# Nanobody variants against ecotin-like protein 2

The nanobody covered a surface of Trypanosoma brucei brucei ecotin-like protein 2 made largely of loops, with short helical stretches. There the target's N-terminal segment, a glutamate-rich stretch and a later loop came together, placing hydrophobic side chains beside acidic ones. All structures and binding effects described here were predicted, and none was measured.

Target sequence: MTDRPPTLADFKAPYPEPGPDQTCCIILLEEKPDEEENYRVELIPGRVMEDGLATGTVSGVVREEVIHGWGYSYYVVEMEPLVTTRRSIRSFHRPTRFVPVPTKHFIRYNSQLPVVVYLPHNTELRYRVWTPIDMQKVEPTEPEGLLKIEERAG

Starting nanobody: QVQLVESGGGLVQPGGSLRLSCAASGRTFSDYSINWVRQPPGKGLEWVSGIGLSGRHITYADSVEGRFTIIRDNDKKMVYLQMTSLKTEDTAVYYCAKGRIFSKAENLDYEGQGTQVTVSS

The two are predicted to dock like this:
Amino acid sequence: MTDRPPTLADFKAPYPEPGPDQTCCIILLEEKPDEEENYRVELIPGRVMEDGLATGTVSGVVREEVIHGWGYSYYVVEMEPLVTTRRSIRSFHRPTRFVPVPTKHFIRYNSQLPVVVYLPHNTELRYRVWTPIDMQKVEPTEPEGLLKIEERAG
Amino acid sequence: QVQLVESGGGLVQPGGSLRLSCAASGRTFSDYSINWVRQPPGKGLEWVSGIGLSGRHITYADSVEGRFTIIRDNDKKMVYLQMTSLKTEDTAVYYCAKGRIFSKAENLDYEGQGTQVTVSS
């Protein structure tokens, strides 16, 4: 019964229906120990493009929105229009690849809410979970021109 | 695989207290959020409370907040619902269920028969 992909109707909170030019992606994060301290989620919108397009810039932003009256966040991806110049090449079997928006967008890791992301058509969403390795102390440098010379007794 | 069994229901007067238990078996109990859901006579399921894997993420329905406390003990594989200041409106069969605390009650995974709580003078 619960093996199907999630839909907005599965949730208590009233997430808005996507507009006619939007699709909706849902990420269900696993609960982790001290998750908000130890993890971040990177949202990676992008486009699937054919190799060999001469010009094509992928640019976009992720906005955080809140369900009115509930305080629960959702995310809206806005993409710049794609501007391409096609060469006069008759190749219809070029491979495709995912081209991400270059600016990284991070959200908190909070498994107590679904991650709901609205995308324009022709946009694919990927994501990555990040965890820090260590906190390291940085010692101040010595002022330039100072030398510490240790003299040995003997 | 986790099996859930509810217990601790009974007949109690208004203003009284009860503690419900949800006993789990299986080695992956700590992998699931656990919820209490109730079904009043002749009505549909009503979500009551939920608790995350560590016991630190807790939510309550507005109708029970301040009166009910959910508690999780992963070492004993138990979840409890401590109910106080009980009202006749709390009369229902209470179920514990696996699933995300943000999910609607009908989308949770139920395995037990529930435990009857009757609040009557």

Numbering is sequential along each chain and follows no antibody scheme. At the start, binder residues 100 to 104 and 107, in CDR3, lay against target residues 9 to 12, 28, 29 and 111 to 114, while binder L53 and H57 met target E31. Every mutation was in the binder, and each mutant was made from and compared with the baseline, the best design up to that point.

## 1. F102G

Binder F102 rested against target F11, L28, Q112, L113 and P114, and shared a main-chain hydrogen bond with target K12. Removing its side chain was predicted to strengthen binding, and F102G became the baseline.

Glycine kept the K12 bond and added one to the backbone of target Q112. Binder S33 gained hydrogen bonds to target E31 and Q112, and binder H57 reached target E36. A more flexible loop may have allowed these adjustments, though the contacts do not show why they outweighed the lost packing.

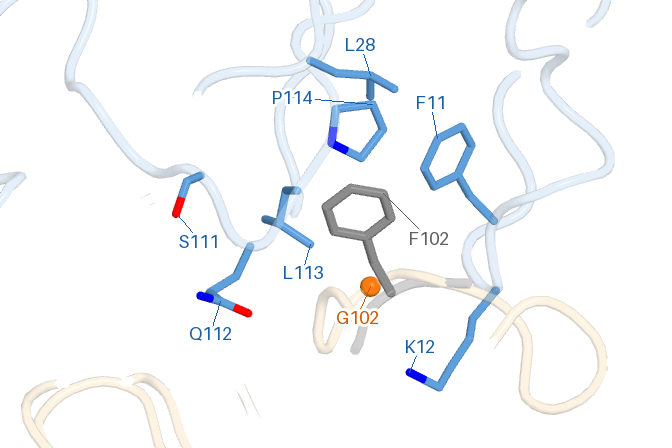
F102G near target F11, K12, L28 and Q112, with the old side chain in gray, the new residue in orange and target residues in blue. Only one of the repeated predictions is pictured each time, with dashes for its possible hydrogen bonds; the text counts only contacts that most of the models share.

## 2. D109I

Binder D109 had no persistent contact with the target. With isoleucine there, the modelled interaction was about as strong as before, and the baseline stayed.

Isoleucine found no lasting partner either, which probably explains why exchanging a charge for a hydrophobic group mattered little. Contacts of binder R56 and H57 shifted along target D34, E35 and E36 without net benefit.

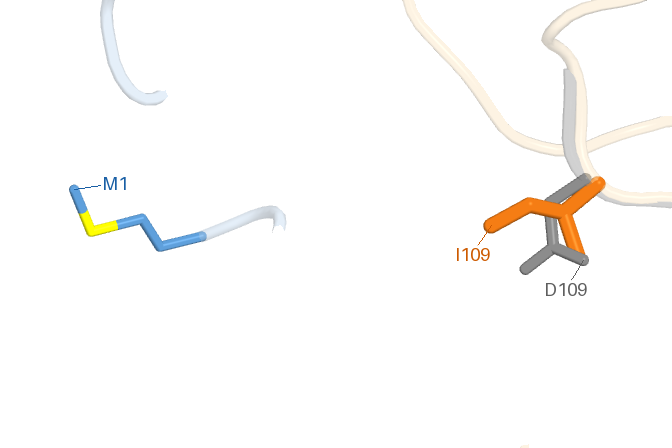
D109I, shown with target M1.

## 3. H57Y

Binder H57 hydrogen-bonded to target E35 and lay against target E36 and Q112. The tyrosine mutant was level with the baseline by the score and was not kept.

Y57 retained only the packing with Q112, and binder K104 stopped packing against target A9. Histidine's contacts with the glutamates therefore seemed dispensable in this setting.

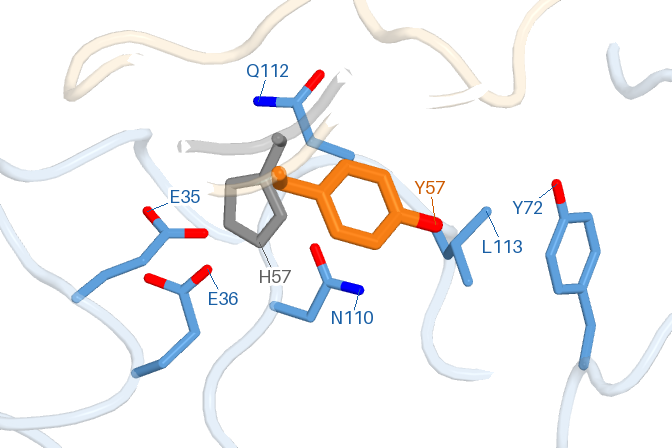
H57Y with target E35, E36 and Q112.

## 4. L53H/R100H/S103Y

Binder L53 bonded through its backbone to target E31 and touched target E31, K32 and P33. Binder R100 lay along target L28 and Q112 and hydrogen-bonded to the backbone of target L29 and S111, while the backbone of binder S103 bonded to target K12. Together the mutations were predicted to weaken binding, and they were dropped.

The pose shifted. H53 added bonds to E31 and Y103 met target D10 and F11, but H100 no longer reached L28 or L29. Binder S33 lost its hydrogen bonds, and binder R56 its salt bridge with target D34. Histidine's shorter reach at position 100 may have contributed, but no mutation was isolated.

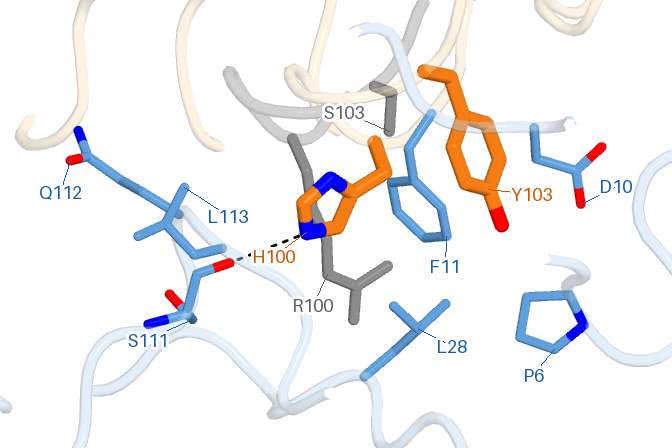
R100H/S103Y with target D10, F11, L28, S111 and Q112.

## 5. S33Y

The small hydroxyl side chain of binder S33 hydrogen-bonded to target E31 and Q112. With tyrosine, the modelled interaction got much weaker, so serine stayed.

No reliable binding arrangement emerged, leaving the new contacts unknown. Tyrosine carries its hydroxyl at the far end of a bulky ring, and it plausibly did not fit the space that serine occupied.

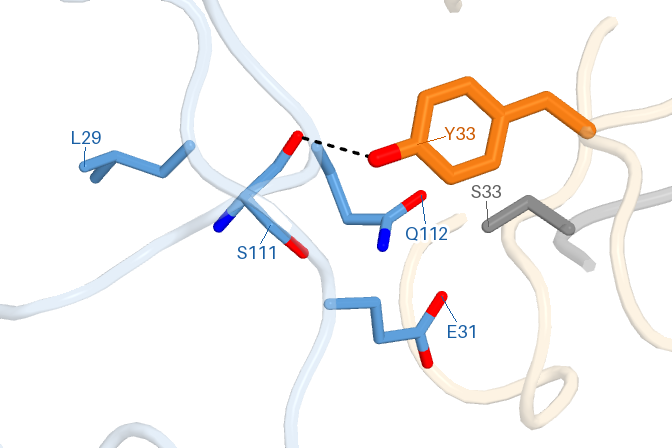
S33Y with target L29, E31, S111 and Q112.

## 6. G99T

Binder G99 only grazed target Q112. The threonine mutant was far inferior by the score and was discarded.

The nanobody could not be placed on the target with confidence. Glycine permits tight spacing and backbone angles that a branched residue resists, so G99 may have mattered by shaping CDR3, despite its minimal contact.

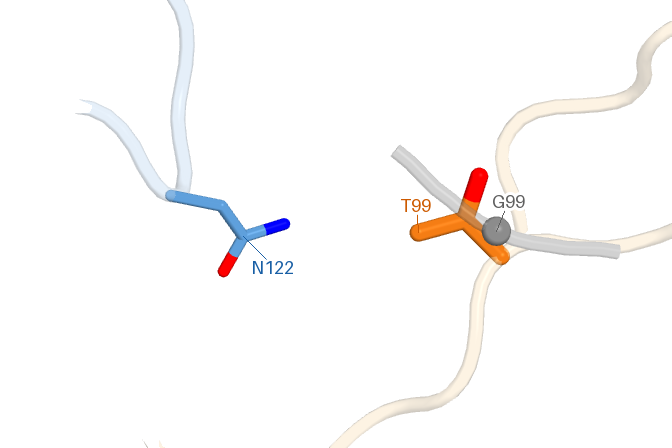
G99T with target N122, the old binder superimposed on the new pose.

## 7. S33A/S103L/K104G

Binder S33 bonded to target E31 and Q112, and the backbone of binder S103 to target K12. Binder K104 lay across target A9, D10 and F11, bonding to the backbone of A9 through its side chain and to that of D10 through its main chain. The combination was predicted to weaken binding greatly and was not carried forward.

Its pose was too uncertain to interpret. Removing the serine hydroxyl and the lysine side chain could have loosened separate parts of the interface at once, but the individual effects could not be told apart.

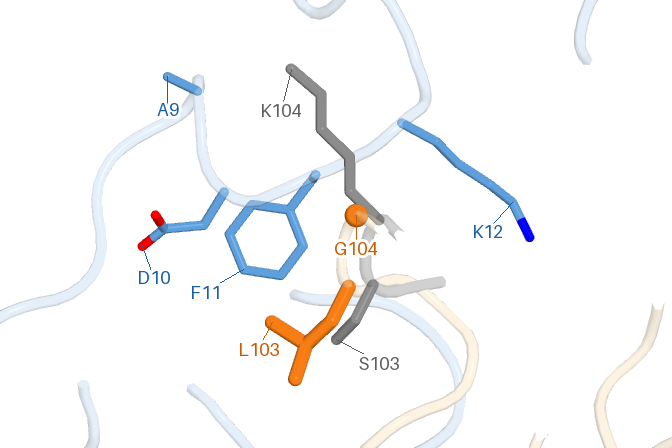
S103L/K104G with target A9, D10, F11 and K12.

## 8. K104D

Binder K104, whose long side chain covered target A9, D10 and F11, was next changed alone. Aspartate made the modelled interaction far weaker, and the baseline was retained.

Again there was no dependable pose. Aspartate is short, cannot donate lysine's hydrogen bond to the A9 backbone, and would bring negative charge near D10. Any of these could have contributed.

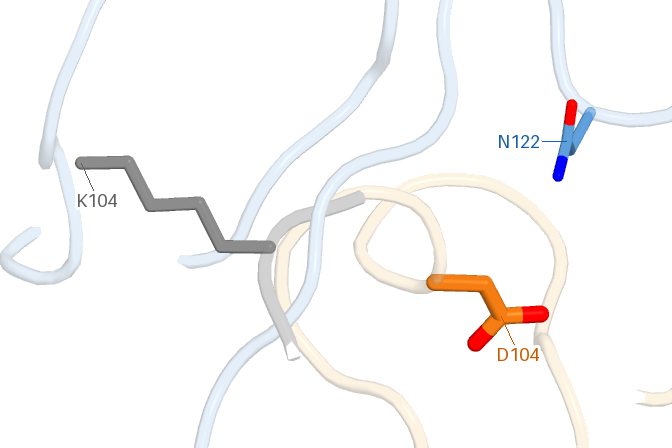
K104D with target N122, the old binder overlaid on the new pose.

## 9. H57Y/G102F/S103L

Binder H57 contacted target E35, E36 and Q112. Binder G102 made main-chain bonds with target K12 and Q112, and the backbone of binder S103 also bonded to K12. This mutant, which returned phenylalanine to position 102, was superior by the score and became the baseline.

Y57 packed against target E31, E35 and Q112 and hydrogen-bonded to E35. F102 again sat among target F11, L28, Q112, L113 and P114, while L103 added packing with target M1, D10 and F11. Binder S33 lost its hydrogen bonds, and binder R100 its packing with Q112.

Greater burial of nonpolar surface was a plausible reason. Since H57Y alone had been neutral and glycine had earlier outranked F102, the gain may have come from L103 or from the residues acting together.

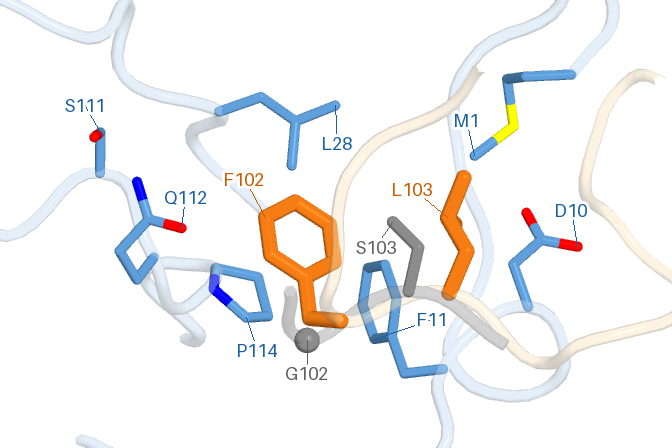
G102F/S103L with target M1, D10, F11, L28 and P114.

## 10. F102S

The restored ring of binder F102 occupied the patch around target F11, L28, L113 and P114. Serine was predicted to weaken binding, so phenylalanine remained.

S102 kept the main-chain bond with target K12 and bonded to the backbone of target Q112, but packed only against L113. Binder L103 also lost target M1. The ring's packing appeared valuable in this baseline, although the earlier glycine result suggested that its worth depended on the surrounding residues.

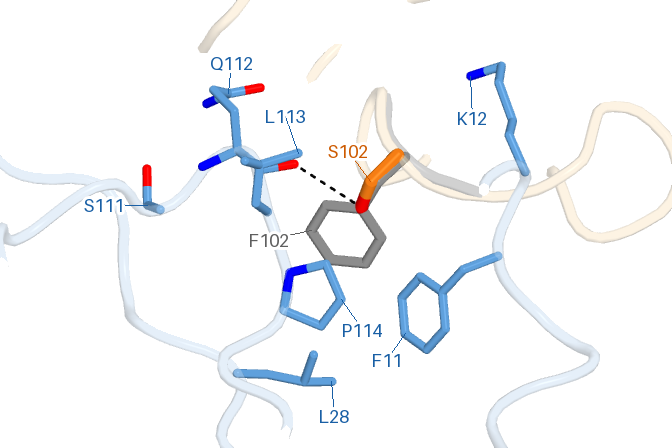
F102S with target F11, K12, L28, Q112 and L113.

## 11. L53S

Binder L53 leaned on target E31 and bonded to it through the backbone. Serine left predicted binding essentially unchanged and was not adopted.

S53 preserved the backbone bond and replaced the packing with a side-chain hydrogen bond to E31, while binder I101 gained contact with target Q112. One way of engaging the glutamate apparently compensated for the other.

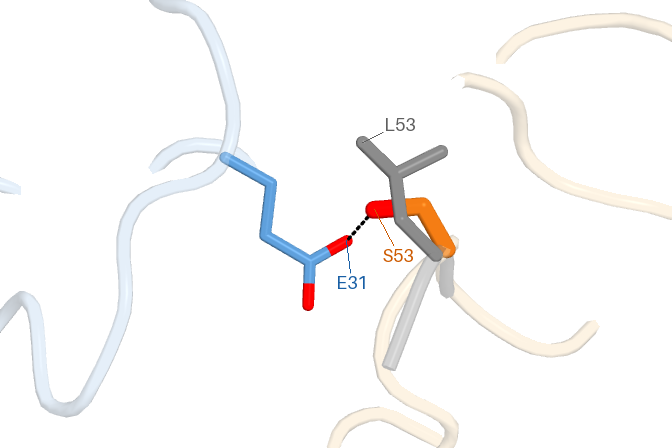
L53S beside target E31.

## 12. K104G

In this baseline, binder K104 hydrogen-bonded to the backbone of target A9 and D10 and rested on target D10 and F11. The modelled interaction got weaker with glycine, and lysine was kept.

At position 104, only the main-chain bond with D10 survived. Neighbouring binder L103 also lost its contact with target M1 and its bond to target K12. The lysine side chain probably both gripped the target and steadied this part of the loop, consistent with the K104D result.

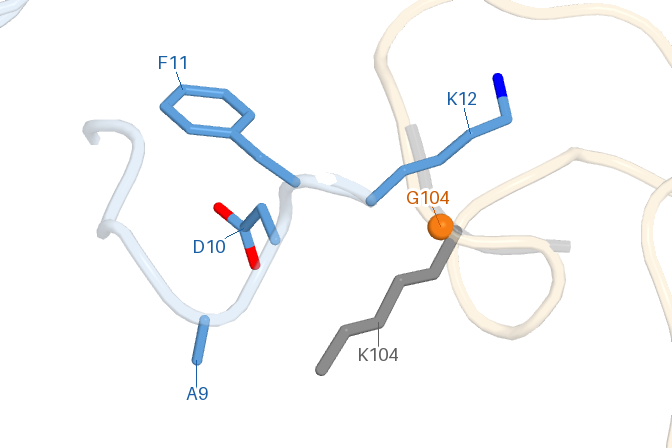
K104G with target A9, D10, F11 and K12.

## 13. N107S

Binder N107 hydrogen-bonded to the backbone of target D10. Shortening it to serine was predicted to strengthen binding, and the mutation joined H57Y/S103L in the baseline.

S107 bonded to the D10 side chain and packed against that residue. Binder I101 gained contact with target Q112, while binder L103 lost target M1. A hydroxyl is a good donor to a carboxylate, and that bond, combined with close packing, may explain the gain.

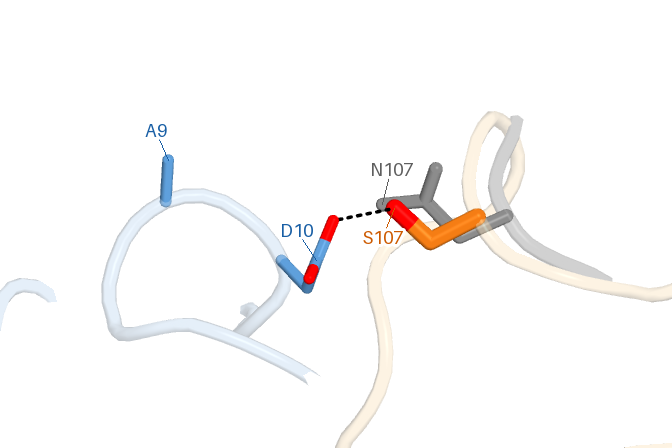
N107S with target A9 and D10.

## 14. L53S/F102Y/S107Q

Binder L53 contacted target E31, binder F102 filled the patch around target F11 and L28, and binder S107 bonded to target D10. The triple mutant was inferior by the score and was set aside.

S53 hydrogen-bonded to E31, and Y102 reproduced phenylalanine's contacts. Q107 still touched D10 but bonded to target R4 instead. Binder I101 lost its packing with target Q112, and binder L103 its bond to target K12. As L53S had been neutral in an earlier baseline, the added ring hydroxyl or the longer glutamine seemed likelier causes, though neither was tested alone.

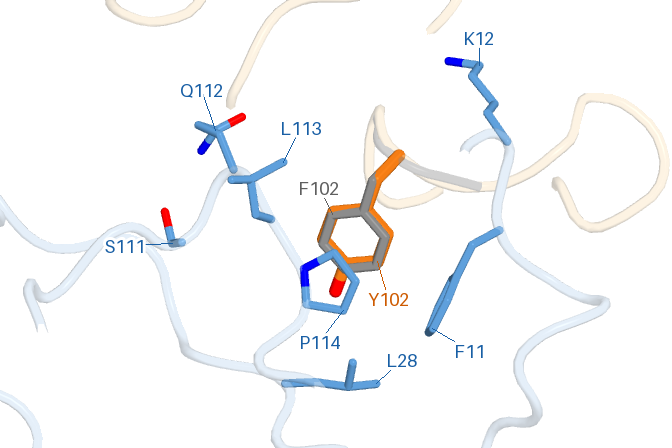
F102Y with target F11, L28, Q112, L113 and P114.

## 15. S54K

Binder S54 made a hydrogen bond to target E31. Lysine made the modelled interaction slightly weaker, and the baseline held.

Despite its opposite charge, K54 hardly reached E31. Binder R56 and Y110 picked up target P33 and M1 respectively, while binder I101 lost its packing with target Q112 and binder L103 its bond to target K12. A short, well-placed donor seemed to suit this spot a little better than a long, flexible cation.

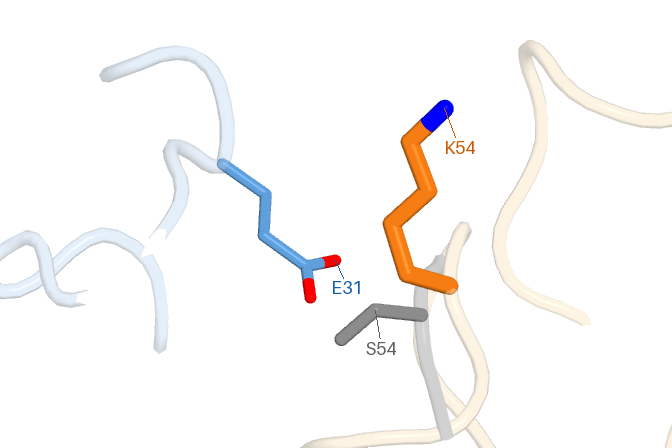
S54K beside target E31.

## 16. F102S

Binder F102, still against target F11, L28, Q112, L113 and P114, was changed to serine again, now with S107 present. The mutant was far inferior by the score and was not kept.

S102 bonded to the backbone of target K12 and Q112 but packed only against L113. Binder S33 regained its hydrogen bonds and binder R56 formed a salt bridge with target E36. However, binder Y57 lost its packing with target E31 and its bond to target E35, and binder K104 its packing with target A9. The new polar contacts apparently could not replace the ring, which may also have helped position other interface residues.

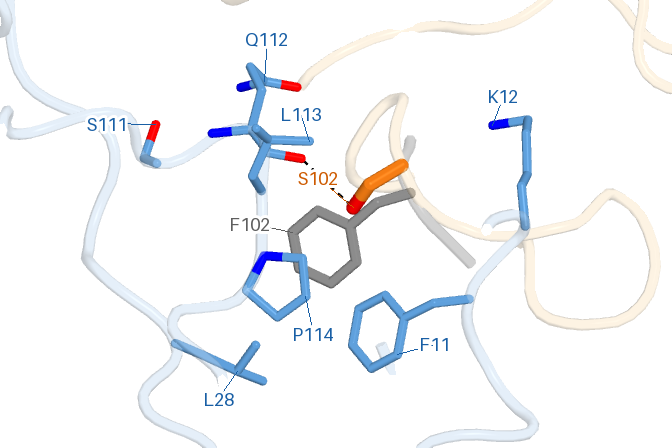
F102S with target F11, K12, L28, Q112 and P114.

## 17. S107H

Binder S107 touched target D10 and hydrogen-bonded to it. Histidine made no appreciable difference to predicted binding, so serine stayed.

H107 kept both kinds of contact with D10 and also reached target M1, as did binder L103. Binder R56 gained a salt bridge with target E36, and binder I101 lost its packing with target Q112. Engaging D10 seemed to matter more here than side-chain size.

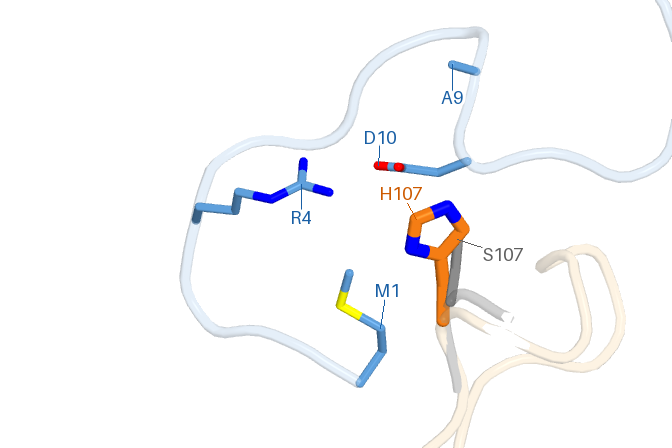
S107H with target M1, R4, A9 and D10.

## The final design

The best design overall was mutant 13, which differed from the start by H57Y/S103L/N107S. It was predicted to bind far more strongly than the starting nanobody, and its interface was modelled with confidence.

Final sequence: QVQLVESGGGLVQPGGSLRLSCAASGRTFSDYSINWVRQPPGKGLEWVSGIGLSGRYITYADSVEGRFTIIRDNDKKMVYLQMTSLKTEDTAVYYCAKGRIFLKAESLDYEGQGTQVTVSS

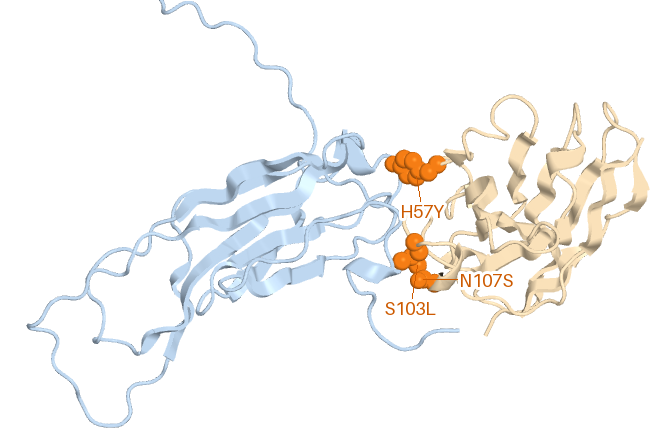
The whole final complex, with the target in pale blue, the binder in pale orange and the H57Y/S103L/N107S side chains as orange spheres.

## What the target wants from a binder

The predictions favored a CDR3 that combined backbone hydrogen bonds with nonpolar packing. Binder residues 101 to 103 bonded to target K12, and binder R100 to the backbone of target L29 and S111. With binder Y57 and L103 present, phenylalanine was preferred at 102, covering the patch around target F11, L28 and P114, although glycine had ranked higher in the starting context.

Near target D10, the predictions favored lysine at binder position 104 and a donor able to engage the carboxylate, serine or histidine, at 107. Facing target E31, binder position 53 accepted leucine or serine, and 54 slightly preferred serine to lysine.

The changes to avoid, according to the predictions, were aspartate or glycine at binder position 104, serine at 102, and added bulk at the small binder residues S33 and G99, where tyrosine and threonine respectively were strongly disfavored.